# Stepwise edits to a minibinder for the ferredoxin of naphthalene 1,2-dioxygenase

The target is the ferredoxin component of the naphthalene 1,2-dioxygenase system from Pseudomonadota.

Target sequence: MTQWLDAAALDDIEDEDVMRFDHAGHTYAIYRVDGHVYASDGLCTHEHVHLSDGFVMGHVIECPKHNGRFDIRDGRPLCAPVCEKLKTYPAKVADGRILIEV

Starting binder sequence: MVLSLAERLRRRRRERIARFLELRLQDVEDPAQRERFRRIIARVLPQAPDAASMRRFALRMLELIDAQ

This is the structural model for those sequences.
């Protein structure tokens, strides 16, 4: 069973940026790019650092530690040593809020 | 004092970029170079007037740091 969580106000995140959302002991990363919202697990698969401390470039999230770059849209790794895909979650905007399906 | 939404978001973005660059500096082994980069970041990043300027500065710093 899945559910939609109210993660943040849309106005709390600028375009080409990322923020942290914690729920029920799990950390997520919320992104806004080109007017669209996206969500992923909040910890980088390589170093267990927070992607919300990373750097958004277009549809790419760069982890603060090297070798951690992912496509925000589907979580695929973009650098050769890192092979583990980042889990992503459906995200949408409703009534000025960002919702994610977990 | 109450900051506008735009001012709060700019401050938040500036703080995130500073944290990102600081974490990246931990990969620079030479302590003198780490401190030199830290001082540049502390001087220049607060001067950036908008998100595009912050992004350009962050990208420039990444190039310099990664060249070490």
């Amino acid at each position: 069973m899945t559910q939609w969580l109210d993660a943040a106000a849309l106005d709390d995140i600028e375009d080409e940026d990322v923020m942290r959302f914690d729920h029920a002991g799990h950390t997520y990363a919320i992104y806004r790019v080109d007017g669209h919202v996206y969500a992923s697990d909040g910890l980088c698969t390589h170093e267990h650092v927070h992607l919300s401390d990373g750097f958004v470039m277009g549809h790419v999230i760069e982890c603060p530690k090297h070798n951690g770059r992912f496509d925000i849209r589907d979580g695929r790794p973009l650098c050769a040593p890192v092979c583990e895909k980042l889990k992503t979650y459906p995200a949408k905007v409703a009534d000025g809020r960002i919702l994610i399906e977990v | 004092m109450v900051l506008s939404l735009a001012e709060r978001l700019r401050r938040r973005r500036r703080e995130r970029i500073a944290r990102f660059l600081e974490l990246r500096l931990q990969d620079v082994e030479d302590p003198a170079q780490r401190e030199r980069f830290r001082r540049i970041i502390a001087r220049v990043l607060p001067q950036a007037p908008d998100a595009a300027s912050m992004r350009r500065f962050a990208l420039r710093m990444l190039e310099l740091i990664d060249a070490q």

All structures here are computed, and all outcomes are predictions made from their interfaces rather than measurements.

## Step 1. Binder positions 9 and 27

Changing leucine 9 to phenylalanine and aspartate 27 to glutamine, both in helix 1, has a positive predicted effect. Leu9 lies against target Asp12 and Glu14, whereas the larger ring meets target Ile13 and Glu14. Asp27 only grazes target Lys65 and His66, while the longer Gln27 rests against the lysine and hydrogen-bonds to the histidine backbone. Binder Arg16 and Arg24 also gain hydrogen bonds to the target backbone. Either edit could be responsible, and both are carried forward.

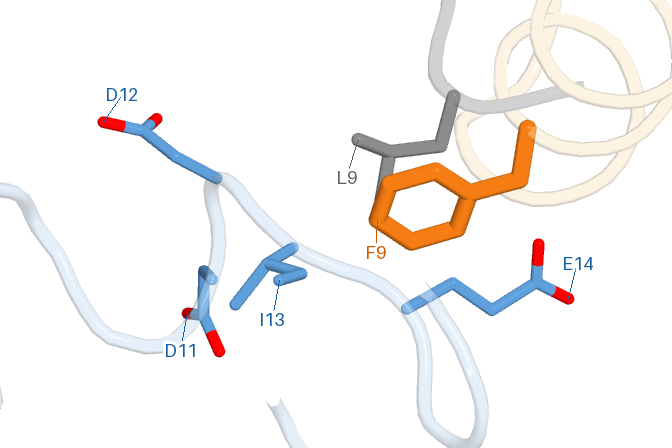
Leucine 9 (gray) to phenylalanine (orange), with target Asp11, Asp12, Ile13 and Glu14 in blue. Here and below, any dashes link polar atoms that lie close in one sampled model; the text counts only contacts that most of the models share.

## Step 2. Binder positions 19 and 66

With arginine 19 to glutamine and aspartate 66 to threonine, the variant scores far below the best design so far. It cannot be placed reliably on the target. Glutamine lacks the charge for the salt bridge from Arg19, in helix 1, to target Asp53. Removing Asp66 from helix 3 should ease repulsion from target Glu62, but any such benefit is outweighed.

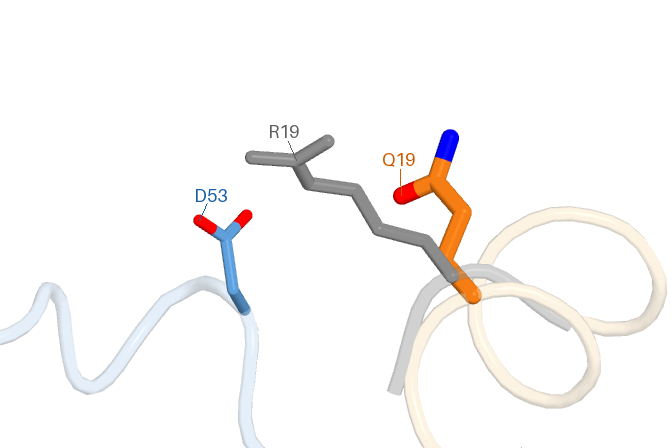
Arginine 19 to glutamine, with target Asp53.

## Step 3. Binder positions 23 and 55

The edits leucine 23 to isoleucine and arginine 55 to proline are predicted to weaken binding greatly, leaving no dependable model of the complex. Leu23 contacts target Asp53 and Pro64, and Arg55 pairs with target Glu16 while leaning on target Phe55. Proline removes that charge and may distort helix 3, though the branching of isoleucine could also fit poorly.

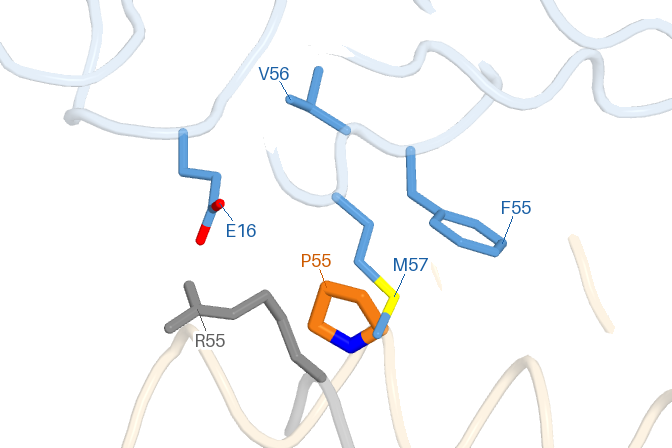
Arginine 55 to proline, with target Glu16, Phe55, Val56 and Met57.

## Step 4. Binder positions 16 and 19

For arginine 16 to leucine with arginine 19 to lysine, the predicted effect is strongly negative, and the binder's placement becomes uncertain. Arg16, in helix 1, forms a salt bridge with target Asp17 and hydrogen-bonds to the backbone of target Ser52 and Gly54. A leucine side chain can do neither, making it a plausible cause, although Lys19 may contribute despite keeping the charge.

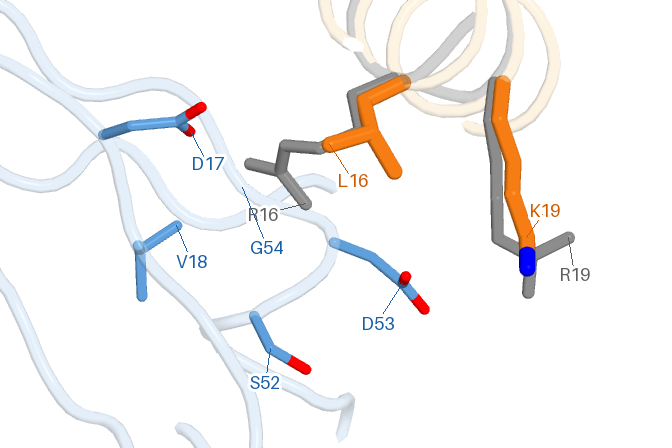
Arginine 16 to leucine and arginine 19 to lysine, overlaid on the earlier design's pose, with target Asp17, Ser52, Asp53 and Gly54.

## Step 5. Binder positions 9 and 19

Changing phenylalanine 9 to tyrosine and arginine 19 to alanine leaves predicted binding essentially unchanged, and neither edit is kept. Tyr9 retains the ring contacts and adds hydrogen bonds to target Asp17 and the target Glu14 backbone. Ala19 gives up the salt bridge to target Asp53, and binder Arg16 and Arg24 lose bonds to the target backbone. The gains may offset the losses, or Arg19 may matter less than its contacts suggest.

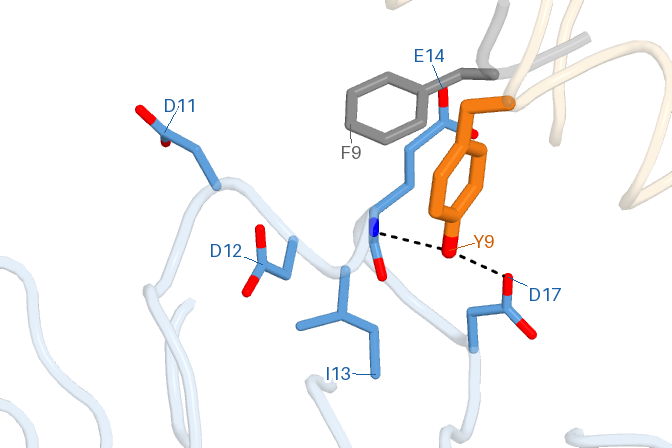
Phenylalanine 9 to tyrosine, with target Ile13, Glu14 and Asp17.

## Step 6. Binder positions 17 and 24

The pairing of isoleucine 17 to leucine and arginine 24 to methionine, both in helix 1, scores below the best design so far. Binder Leu17 and Leu62 settle against target Phe55. Met24 touches target Pro64 but loses the arginine's salt bridge to target Glu62 and its bonds to the backbone of target Cys63 and Pro64. Binder Gln27 also loses its hydrogen bond. The added nonpolar contact apparently cannot replace this polar network.

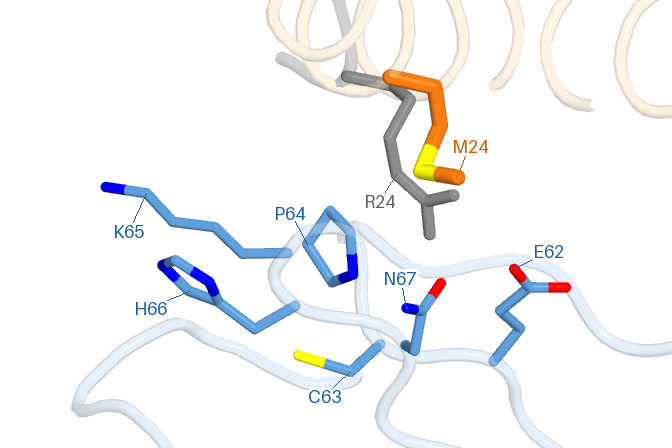
Arginine 24 to methionine, with target Glu62 through Asn67.

## Step 7. Binder positions 9 and 55

Together, phenylalanine 9 to lysine and arginine 55 to methionine have a large negative predicted effect. No reliable arrangement emerges, so only the old contacts offer clues. The variant loses both the ring against target Ile13 and Glu14 and the charge facing target Glu16. Lysine might seem suited to the acidic surroundings, but it does not rescue the pair.

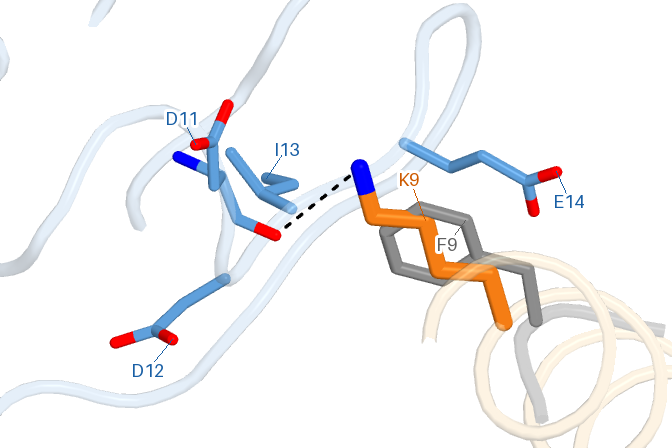
Phenylalanine 9 to lysine, with target Asp11 through Glu14.

## Step 8. Binder positions 24 and 62

Changing arginine 24 to tyrosine and leucine 62 to arginine is predicted to weaken binding. From helix 3, binder Arg62 takes over the salt bridge to target Glu62, which the leucine hardly reached. Tyr24, however, only brushes the target, and the hydrogen bonds from binder positions 24 and 27 disappear. This suggests that Arg24 is valuable for its hold on the target's loop backbone as well as for its charge.

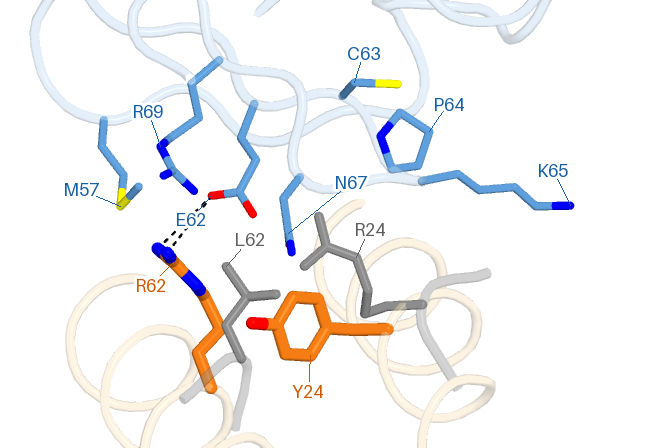
Arginine 24 to tyrosine and leucine 62 to arginine, with target Glu62, Cys63, Pro64 and Asn67.

## Step 9. Binder positions 13 and 27

A variant carrying arginine 13 to glycine and glutamine 27 to methionine scores far below the best design so far, and its docking is unresolved. Arg13 pairs with target Glu14 and hydrogen-bonds to the backbone of target Asp15 and Glu16. Glycine removes that side chain and may loosen helix 1, while methionine lacks the amide with which Gln27 can bond to target His66.

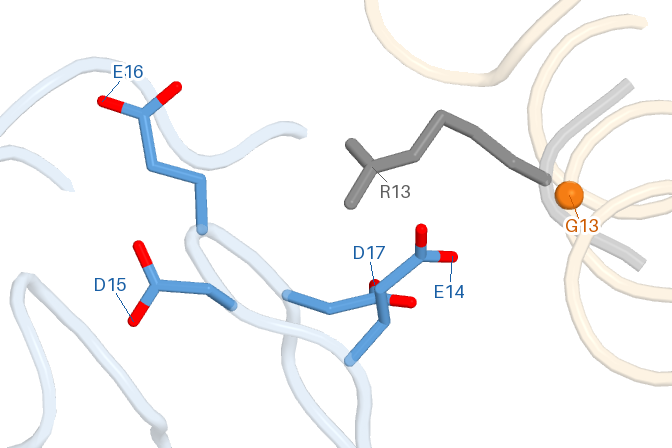
Arginine 13 to glycine, with target Glu14 through Asp17.

## Step 10. Binder positions 13 and 55

The predicted effect of arginine 13 to glutamine with arginine 55 to methionine is strongly negative. The complex cannot be modelled with confidence. Both replacements suit helices, so the likelier cause is the loss of the positive charges that meet target Glu14 and Glu16. The share due to each edit is unknown.

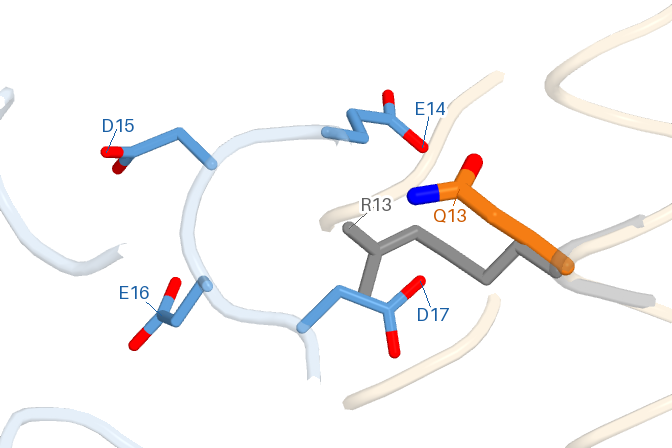
Arginine 13 to glutamine, overlaid on the earlier design's pose, with target Glu14 through Asp17.

## Step 11. Binder positions 13 and 19

Editing arginine 13 to alanine and arginine 19 to leucine is predicted to weaken binding sharply, with no trustworthy placement of the binder. Neither new side chain can keep the salt bridges to target Glu14 and Asp53. Because losing Arg19 is tolerated in step 5, suspicion falls more on the loss of Arg13, although that step involves different side chains.

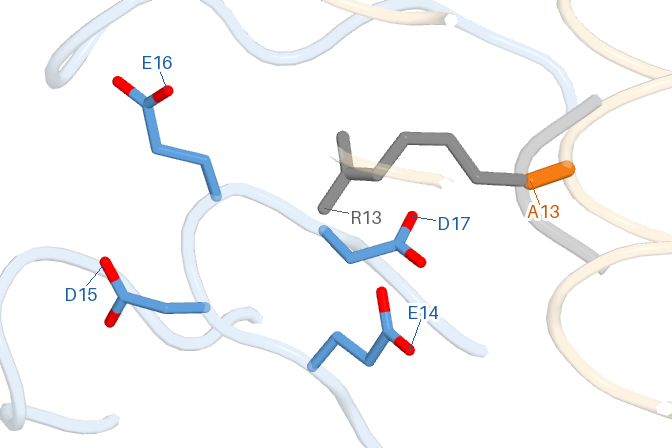
Arginine 13 to alanine, with target Glu14 through Asp17.

## Step 12. Binder positions 9 and 27

With phenylalanine 9 to arginine and glutamine 27 to glutamate, the predicted effect is negative. Arg9 stays against target Glu14 and bonds to the target Asp11 backbone, but leaves target Ile13. Glu27 preserves the glutamine's contacts and lies more closely against target His66. The loss of aromatic packing is thus a plausible cause, as is the extra negative charge near an acidic target.

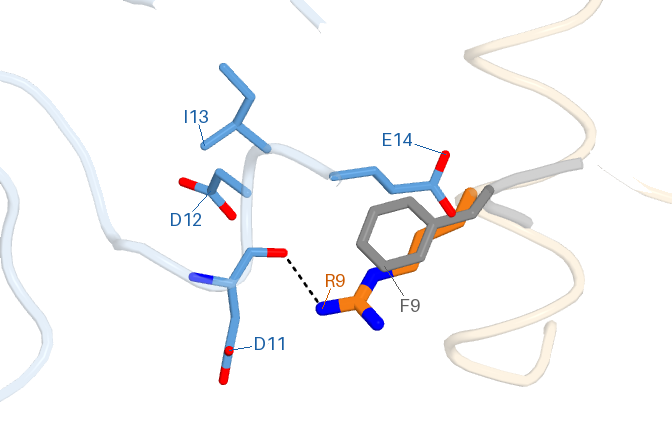
Phenylalanine 9 to arginine, with target Asp11 through Glu14.

## Step 13. Binder positions 39 and 47

The edits arginine 39 to leucine and glutamine 47 to arginine are predicted to strengthen binding, and both are carried forward. These helix 2 positions make no consistent contact with the target before or after, so the contacts do not explain the gain. An effect on the binder's own fold is possible.

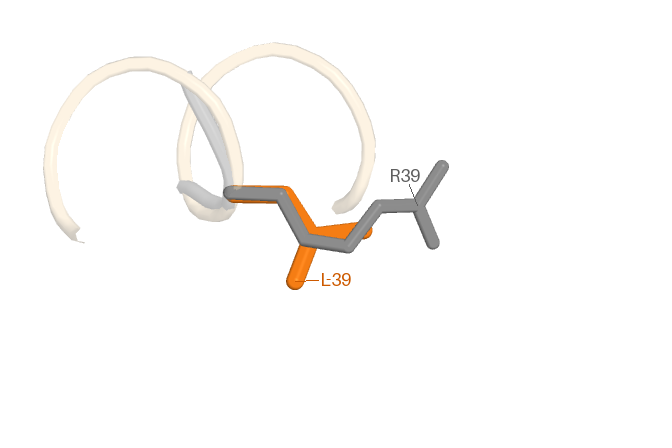
Arginine 39 to leucine, with no target residue near enough to draw.

## Step 14. Binder positions 24 and 55

Combining arginine 24 to glutamate with arginine 55 to tyrosine gives a variant that scores far below the best design so far. Its position on the target is uncertain. Glu24 puts a negative charge where arginine paired with target Glu62, probably turning attraction into repulsion. Tyr55 might still lie against target Phe55, but cannot form a salt bridge with target Glu16.

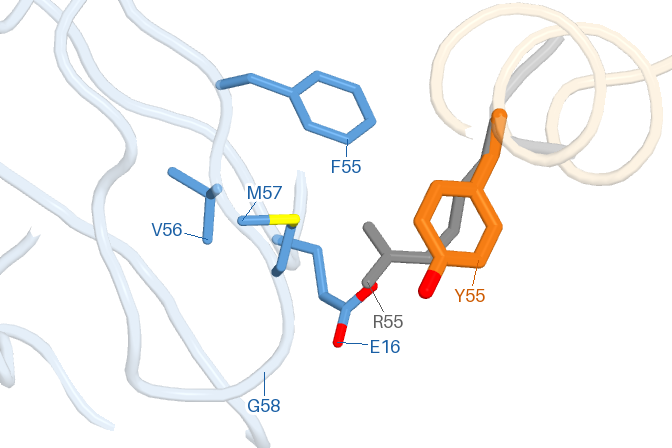
Arginine 55 to tyrosine, overlaid on the earlier design's pose, with target Glu16, Phe55 and Met57.

## Step 15. Binder positions 24 and 59

Changing arginine 24 to glutamine and leucine 59 to isoleucine has a large negative predicted effect. Of the arginine's contacts, Gln24 keeps only the bond to the target Pro64 backbone. Ile59, in helix 3, still meets target Phe55 and Met57, which points toward position 24 without isolating it. Binder Arg16 also loses its bond to target Gly54, and binder Leu23 parts from target Asp53.

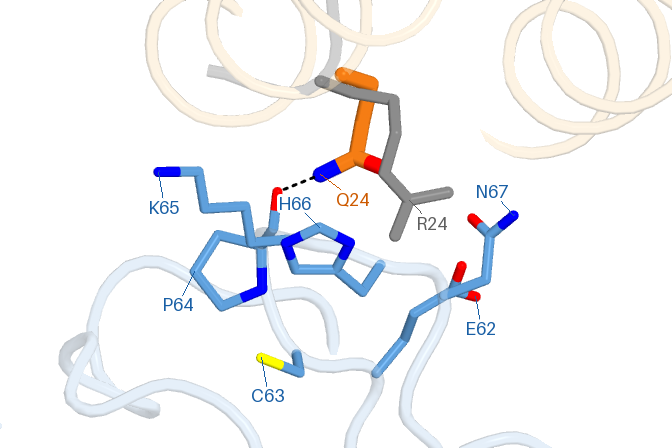
Arginine 24 to glutamine, with target Glu62 through Asn67.

## Step 16. Binder positions 15 and 40

With glutamate 15 to arginine in helix 1 and isoleucine 40 to methionine in helix 2, the variant scores above the best design so far and replaces it. Neither position engages the target steadily in either design, so direct contacts offer no explanation. Reversing the charge at position 15 may improve long-range attraction to the acidic site, or Met40 may alter the binder's internal packing.

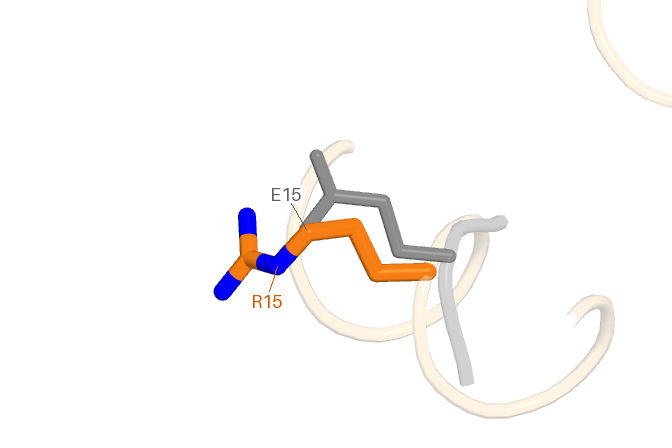
Glutamate 15 to arginine, with no target residue near enough to draw.

## Step 17. Binder positions 19 and 59

The edits arginine 19 to lysine and leucine 59 to phenylalanine are predicted to weaken binding greatly. Lys19 keeps the salt bridge to target Asp53, whereas Phe59 retains target Met57 but loses target Phe55. Binder Phe9, Arg16 and Leu23 also lose contact with target Asp11, Gly54 and Asp53, respectively. The bulkier ring may shift the binder, though a cost from the lysine cannot be excluded.

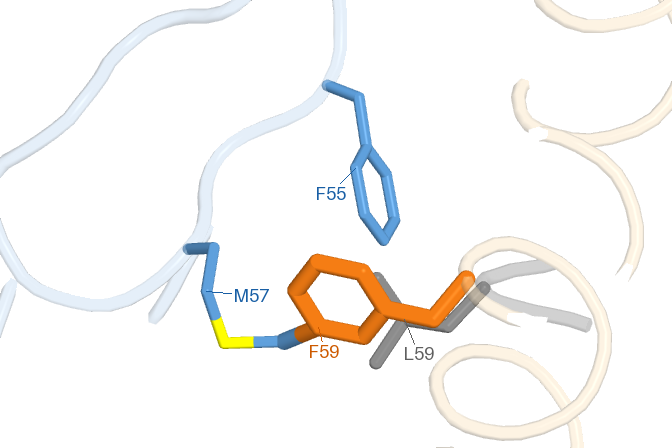
Leucine 59 to phenylalanine, with target Phe55 and Met57.

## Step 18. Binder positions 5 and 65

For leucine 5 to arginine with isoleucine 65 to leucine, the predicted effect is strongly negative. Early in helix 1, Arg5 rests on target Asp11 and bonds to its backbone, where Leu5 made only glancing contact. Position 65, in helix 3, has no steady partner on the target either way. Binder Phe9 moves from target Asp11 and Ile13 to Asp12, and binder Leu23 leaves target Asp53, while binder Arg24 and Leu62 gain contacts. These mixed changes do not readily explain so large a drop.

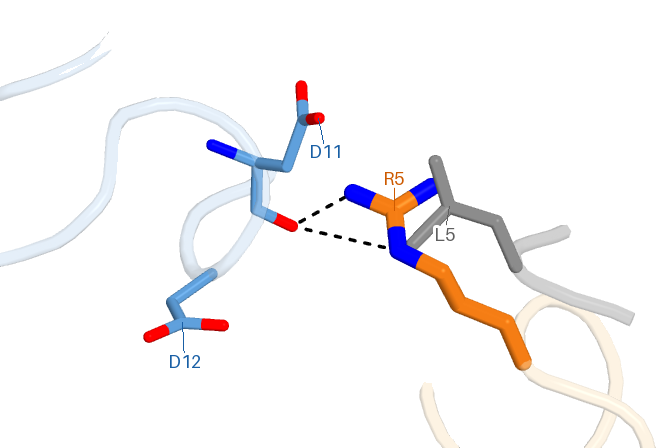
Leucine 5 to arginine, with target Asp11 and Asp12.

## Step 19. Binder positions 9 and 20

A variant with phenylalanine 9 to isoleucine and phenylalanine 20 to asparagine scores far below the best design so far and yields no credible complex. Phe20, in helix 1, spans target Gly54, Phe55, Glu62 and Pro64, a surface that a small, polar asparagine is unlikely to cover. The simultaneous loss of the Phe9 ring may add to the cost.

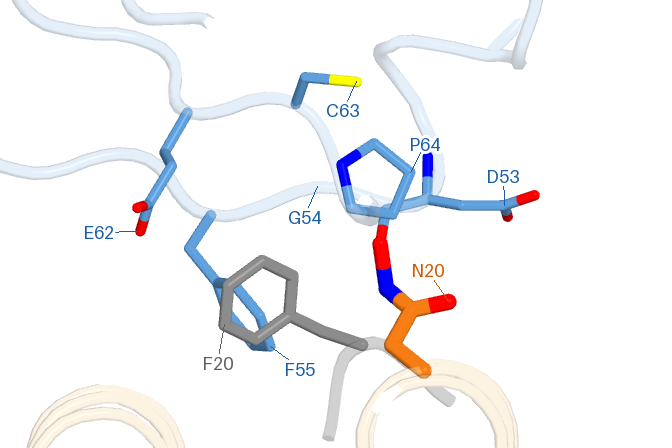
Phenylalanine 20 to asparagine, with target Gly54, Phe55, Glu62 and Pro64.

## The final design

The best design overall comes from step 16 and scores far above the start. It carries leucine 9 to phenylalanine, glutamate 15 to arginine, aspartate 27 to glutamine, arginine 39 to leucine, isoleucine 40 to methionine and glutamine 47 to arginine.

Final binder sequence: MVLSLAERFRRRRRRRIARFLELRLQQVEDPAQRERFRLMIARVLPRAPDAASMRRFALRMLELIDAQ

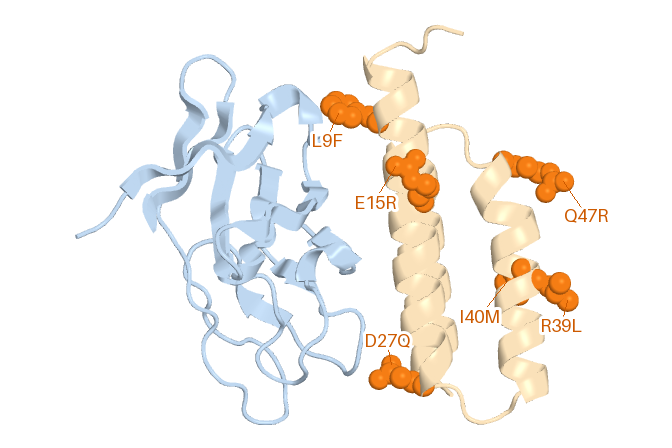
The final complex, with the target in pale blue, the binder in pale orange and side chains that differ from the start as orange spheres.

## What the predictions favor

The predictions favor arginines that meet the target's acidic side chains and its exposed backbone together. In the final model, binder Arg12, Arg13 and Arg16 converge on target Asp17, with Arg13 also reaching target Glu14, while binder Arg24 holds target Glu62 and the adjoining loop. All of these also bond to the target backbone. Binder Arg55 and Arg19 pair with target Glu16 and Asp53. Every variant replacing Arg13, Arg16, Arg24 or Arg55 scores lower, whereas Arg19 can give way to alanine alongside Tyr9. Since the edits come in pairs, these individual roles remain inferences.

Nonpolar side chains are favored over target Phe55, Met57 and Pro64, with binder Phe20 supported by Ile17, Leu23, Ala58 and Leu59. An aromatic ring at binder position 9 appears to suit target Ile13 and Glu14. The role of binder Gln27 is less certain, as its early contacts are not among those of the final model.

The predictions disfavor neutralizing or reversing the key arginines, removing the rings at binder positions 9 and 20, and possibly enlarging Leu59. Extra positive charge is not enough, since variants adding it at binder positions 5, 9 or 62 all score lower. The favored design keeps its arginine network and nonpolar patch intact, and gains further from edits outside the contact surface.